# Reviewing a minibinder against a MarR family regulator

The target is a DNA-binding transcriptional regulator of the MarR family, from Staphylococcaceae, and the sequence may cover only one domain.

Target sequence: MADKDLIISIEKSIRYISVHVRAHGREILNEYEISPPQFVALQWVGDKEGITIGELSNRMYLAHSTTTDIVDKLENLQLIRRYKSEKDKRLVLVEMEPKGKEIIRKVIDKRISYIRDITAHLDEEQMIMLPELLESILRESEKLTHG

The site is mostly helical. It spans an arginine-rich stretch from Arg15 to Arg26, a helix running from Pro36 toward Lys48, and the region from Glu55 to Thr66, which includes a short loop.

The starting design, a 94-residue minibinder, had no reliable position on the target and served as the initial lead.

Starting sequence: EREEELEKLQKAMYALAAKKASSSSSSSSEDAARAFFLVELFEDIYEFLESDPSSEDGKDEIIELLEDMVESASKRGDDDLVEFLKGLLDLARQ

Co-folded model of the target and the binder:
Amino acid sequence: MADKDLIISIEKSIRYISVHVRAHGREILNEYEISPPQFVALQWVGDKEGITIGELSNRMYLAHSTTTDIVDKLENLQLIRRYKSEKDKRLVLVEMEPKGKEIIRKVIDKRISYIRDITAHLDEEQMIMLPELLESILRESEKLTHG
Amino acid sequence: EREEELEKLQKAMYALAAKKASSSSSSSSEDAARAFFLVELFEDIYEFLESDPSSEDGKDEIIELLEDMVESASKRGDDDLVEFLKGLLDLARQ
């Protein structure tokens, strides 16, 4: 069984590495003048194709008017667009534009580059083992969340 | 110290996200996604507050956002989230 000190070390390492990875991806946001709430909204729009502003406001814990202001800003930047639902033309949906997808991709690429940098000192055996161990833990975490 | 308070808030945020991810059985995939995006929102705001304390325009915007989030969480009866957001709001006002 794992030593308690080992579990504490794993928890701290996962938490801080996650913070650092996100911080490096955030450097891309500075180039596009996108605020943190705007980026979170953009990610939600990308995560669920065809989201309403009401759904977005619920997920972000914001008032509908505040969320509308965020959506307006993202639309003015040509990162998202509004359209009418085919099923219910009274519903206005939001979807990501190619420029918005490109920003998400650049953020992900920056995060991957950072992961490459911090793992560069690992030898070949460690590089093979690390993703296997992480994927194993991730699968168990997903089972507990859904179970 | 400020760094210690930030670490405490970070730990509290992860605990809150984990609690939300595990507490709803009927729509667990959406609740888990919401918990993860809550973590991302917090860390993006946290990094913004860390990057430049002299950026008054961004600071005021974040304070207004957090005040709106507190009100929305209060209307939903999410007391744990309200307590966490108020802690973050207090930090932002420093």

All structures and binding outcomes here were computed by a prediction model, and none was measured in a laboratory.

## Design 1: Glu43 to Ala and Glu47 to Asp

These edits removed one acid from the binder's second helix and shortened another. Neither glutamate had an identifiable partner. The design was about as good a predicted binder as the start and still lacked a reliable position, so the edits were dropped.

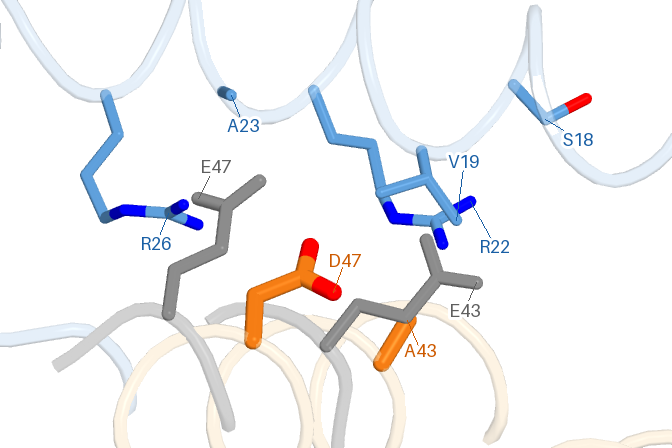
Glu43 to Ala and Glu47 to Asp near target Arg22 and Arg26, with old side chains gray, new ones orange and target residues blue. The close-ups each come from a single predicted structure, whose polar contacts are dashed; the text follows the consensus of the predictions, so the two can differ.

## Design 2: Lys20 to Arg and Asp68 to Ser

Binder Lys20 in the first helix became another base, while Asp68 in the third lost its charge. Neither had known contacts. The result was a poorer predicted binder and was discarded. It too was unplaced, leaving no contacts to explain the decline.

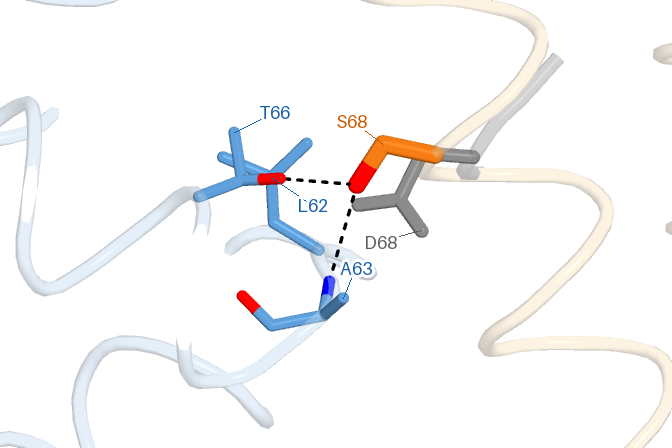
Asp68 to Ser near target Leu62, Ala63 and Thr66.

## Design 3: Ile45 to Trp and Asp68 to Glu

A bulky ring entered the binder's second helix, and the acid at 68 was lengthened, both at positions without established partners. Predicted binding was essentially unchanged. No dependable interface emerged, and the start remained the current lead.

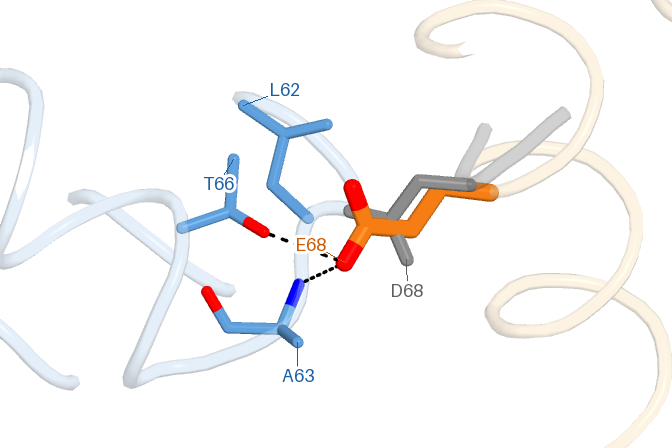
Asp68 to Glu beside target Leu62, Ala63 and Thr66.

## Design 4: Phe37 to Tyr

This edit added a hydroxyl to a ring in the binder's second helix whose contacts were unknown. The design was neither a better nor a poorer predicted binder. Its placement stayed uncertain, and the edit was not kept.

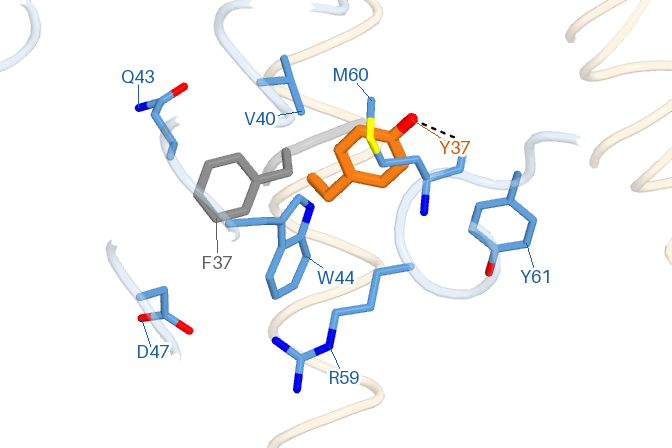
Phe37 to Tyr near target Gln43, Trp44 and Asp47.

## Design 5: Arg34 to Leu and Leu41 to Met

Binder Arg34 and Leu41, both in the second helix and without assigned partners, received nonpolar replacements. The design was a comparable predicted binder. Leu34 lay against target Trp44 and Met41 against target Val40, but these contacts brought no clear gain, so the current lead stood.

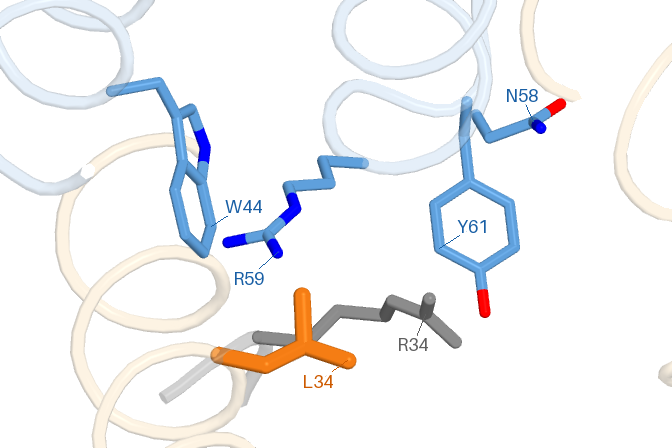
Arg34 to Leu near target Trp44, Arg59 and Tyr61.

## Design 6: Asp44 to Tyr

Binder Asp44, a small second-helix acid with no defined contacts, became an aromatic residue. This design was a far better predicted binder and became the current lead. Tyr44 rested on target Pro36 and Pro37. Proline rings offer a nonpolar surface that suits an aromatic face, and covering them probably helped anchor the helix.

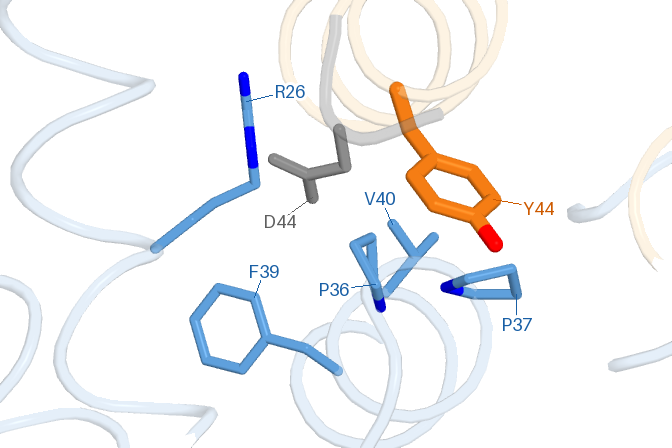
Asp44 to Tyr at target Pro36 and Pro37.

## Design 7: Tyr44 to Met and Leu65 to Tyr

Binder Tyr44 had covered the target's prolines, while Leu65 in the third helix had touched target Leu62. Editing both gave a similar predicted binder, which was not adopted.

Met44 met target Arg26, Pro36 and Phe39, and Tyr65 reached target Pro37 and Thr66. Nearby packing also shifted, with binder Met69 gaining target Leu62 as binder Ser72 lost it. The prolines stayed covered, so the new residues may have shared the old tyrosine's job.

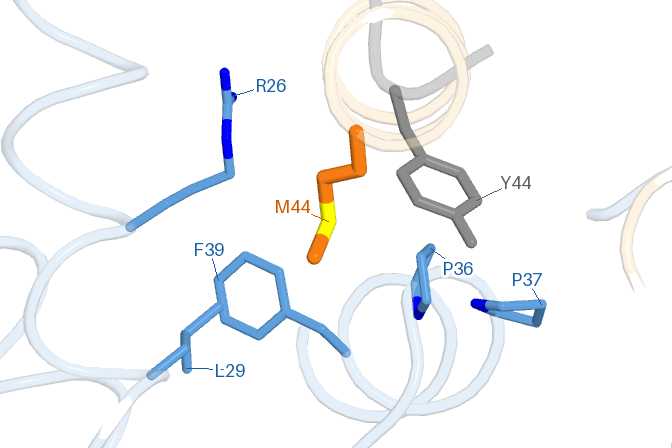
Tyr44 to Met among target Arg26, Pro36 and Phe39.

## Design 8: Asp78 to Trp

Asp78, in a binder loop, had only grazed target Tyr61. With tryptophan there, the design was a far poorer predicted binder and was set aside. It no longer had a reliable position. The large ring may have crowded Tyr61 or disturbed the loop, though the faint original contact cannot settle the cause.

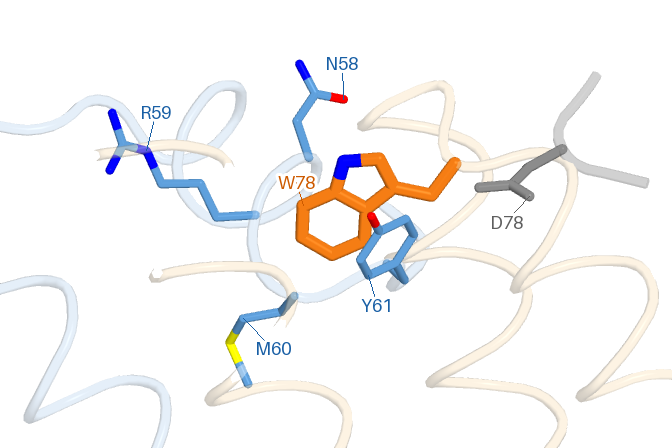
Asp78 to Trp near target Tyr61, with the variant overlaid on the earlier design's pose.

## Design 9: Lys20 to Leu

Binder Lys20, which had brushed target Tyr61, was exchanged for a nonpolar residue. The design was an equivalent predicted binder and was not kept. Leu20 made equally scant contact, apparently too little for its hydrophobicity to matter.

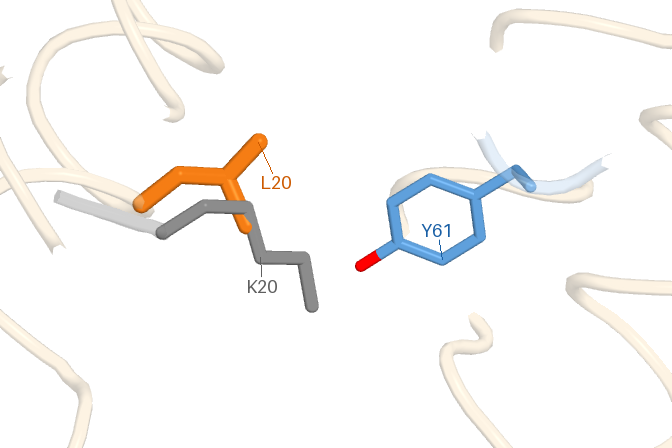
Lys20 to Leu beside target Tyr61.

## Design 10: Arg34 to Gln and Phe37 to Tyr

Binder Arg34 had leaned on target Trp44, and Phe37 on target Gln43, Trp44 and Asp47. Together the edits made a better predicted binder, the new current lead.

Both residues kept that packing. Gln34 added a hydrogen bond to the backbone of target Arg59, and Tyr37 added one to target Asp47. Elsewhere, binder Lys20 hydrogen-bonded to target Tyr61, binder Glu30 paired with target Lys48, and binder Arg76 touched target Asn58. Adding polar bonds without sacrificing packing probably helped, but neither edit can take sole credit. Tyr37 alone had made no difference in design 4, before the binder had a settled position.

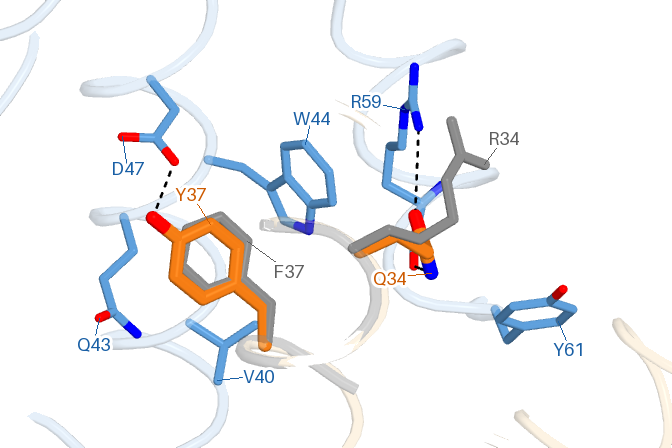
Arg34 to Gln and Phe37 to Tyr around target Trp44, Asp47 and Arg59.

## Design 11: Gln34 to Glu and Tyr44 to Asp

Acids replaced binder Gln34, which had engaged target Trp44 and the Arg59 backbone, and binder Tyr44, which had covered the prolines. The design was a poorer predicted binder and was dropped.

Glu34 kept Trp44, formed a salt bridge with target Arg59 and hydrogen-bonded to target Tyr61. Asp44 paired with target Arg26 and touched Pro36, but not Pro37. Binder Val39 and Glu40 also lost packing. The new charge pairs seemingly could not repay the lost ring and backbone bond, although the edits' effects cannot be separated.

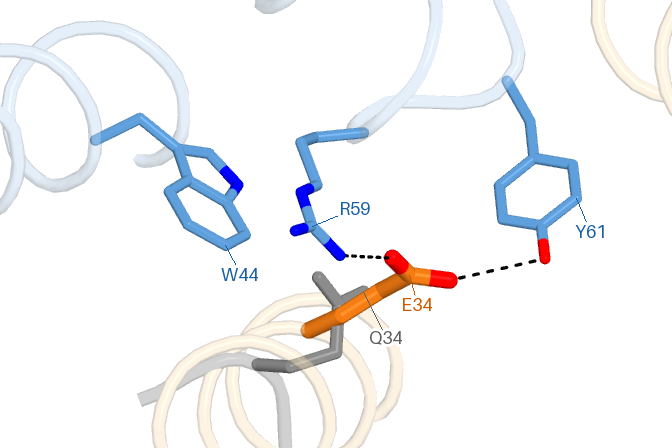
Gln34 to Glu beside target Trp44, Arg59 and Tyr61.

## Design 12: Ala12 to Thr and Glu30 to Asp

Binder Ala12 in the first helix had no persistent target contact, whereas Glu30 in the second had formed salt bridges with target Lys48 and Arg59. The design proved much the same as a predicted binder, leaving the current lead in place. Thr12 stayed out of the interface and Asp30 preserved the pairings, suggesting that either acid could reach.

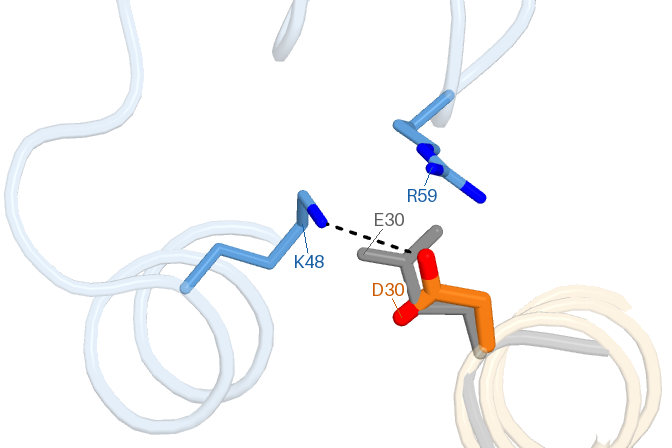
Glu30 to Asp near target Lys48 and Arg59.

## Design 13: Tyr37 to Ile

Binder Tyr37 had packed against target Gln43, Trp44 and Asp47 and hydrogen-bonded to that aspartate. Isoleucine made the design a far poorer predicted binder, and it was discarded.

Ile37 touched target Val40, Gln43 and Trp44 but missed Asp47, and binder Glu30 lost its bridge to target Lys48. A short, branched side chain probably could not replace the ring's broad face and reach.

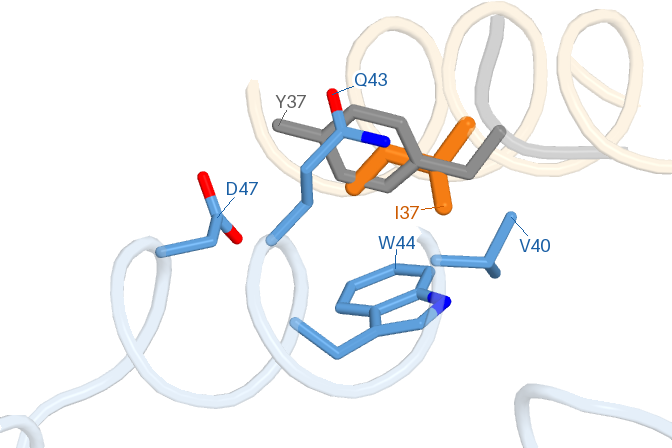
Tyr37 to Ile among target Val40, Gln43, Trp44 and Asp47.

## Design 14: Tyr44 to Arg

Binder Tyr44, lying over target Pro36 and Pro37, became a long, positive residue. A far poorer predicted binder resulted, and tyrosine was retained.

Arg44 touched target Arg26 and Pro36 and hydrogen-bonded to target Asn30, but left Pro37. Binder Glu40 and Glu43 also lost packing. Removing the ring while placing a positive charge beside Arg26 was the likely cost.

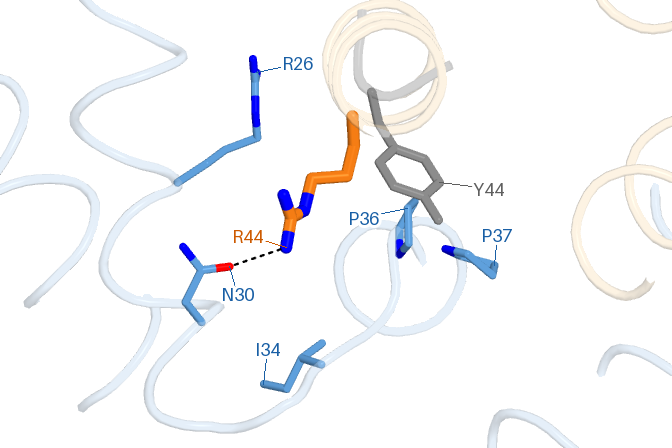
Tyr44 to Arg near target Arg26, Asn30, Pro36 and Pro37.

## Design 15: Ala33 to Lys and Leu81 to Met

Binder Ala33 in the second helix had touched target Trp44, and Leu81 in the fourth had touched target Tyr61. The edited design was a better predicted binder and took over as the current lead.

Lys33 lay against target Asp47 and formed a salt bridge with it, Met81 stayed on Tyr61, and binder Gln34 gained packing against target Arg59. The new charge pair is a plausible explanation, but neither edit was tried alone.

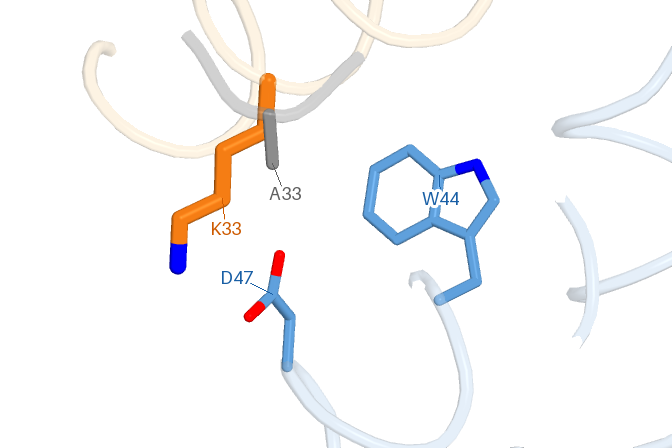
Ala33 to Lys beside target Trp44 and Asp47.

## Design 16: Glu30 to Asp and Glu47 to Asp

Binder Glu30 had paired with target Lys48 and Arg59 while sitting near the like-charged target Glu55. Binder Glu47 had paired with target Arg26. Shortening both gave an equally good predicted binder, and the edits were not kept. The salt bridges survived, and Asp30 avoided Glu55 without evident benefit. Charge appeared to matter more than length.

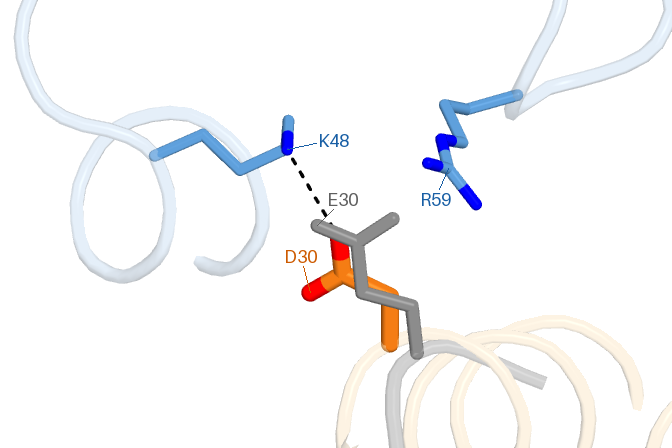
Glu30 to Asp with target Lys48 and Arg59.

## The final design

Design 15 was the best overall, carrying Ala33 to Lys, Arg34 to Gln, Phe37 to Tyr, Asp44 to Tyr and Leu81 to Met. It was a far better predicted binder than the start, with a confidently modelled interface.

Final sequence: EREEELEKLQKAMYALAAKKASSSSSSSSEDAKQAFYLVELFEYIYEFLESDPSSEDGKDEIIELLEDMVESASKRGDDDMVEFLKGLLDLARQ

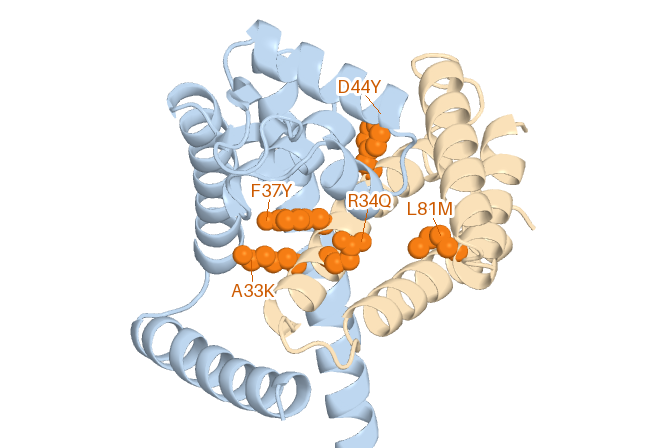
The final complex, with the target pale blue, the binder pale orange and side chains that differ from the start as orange spheres.

## What this target wants from a binder

The predictions favored an interface built on the binder's second helix, with tyrosine at 44 over target Pro36 and Pro37 and tyrosine at 37 against target Gln43, Trp44 and Asp47. Single edits supported both positions. Methionine at 44 was tolerated alongside Tyr65.

Evidence from paired edits favored glutamine at 34, bonding to the target's Arg59 backbone, and lysine at 33, facing target Asp47. Glutamate or aspartate served at binder 30, opposite target Lys48 and Arg59, and at binder 47, opposite target Arg26. In the final model, binder Glu40 also paired with target Arg26 and Arg111, and binder Glu43 with target Arg22.

The target's Tyr61 and Leu62 loop provided another foothold, met by nonpolar binder residues Leu38, Leu65, Met69, Ala73 and Met81, with Lys20 and Asp78 hydrogen-bonding to Tyr61.

The predictions disfavored charged residues at binder 44, isoleucine at 37 and tryptophan at loop position 78. New polar bonds accompanied gains when the aromatic packing was preserved, and did not rescue designs that gave it up.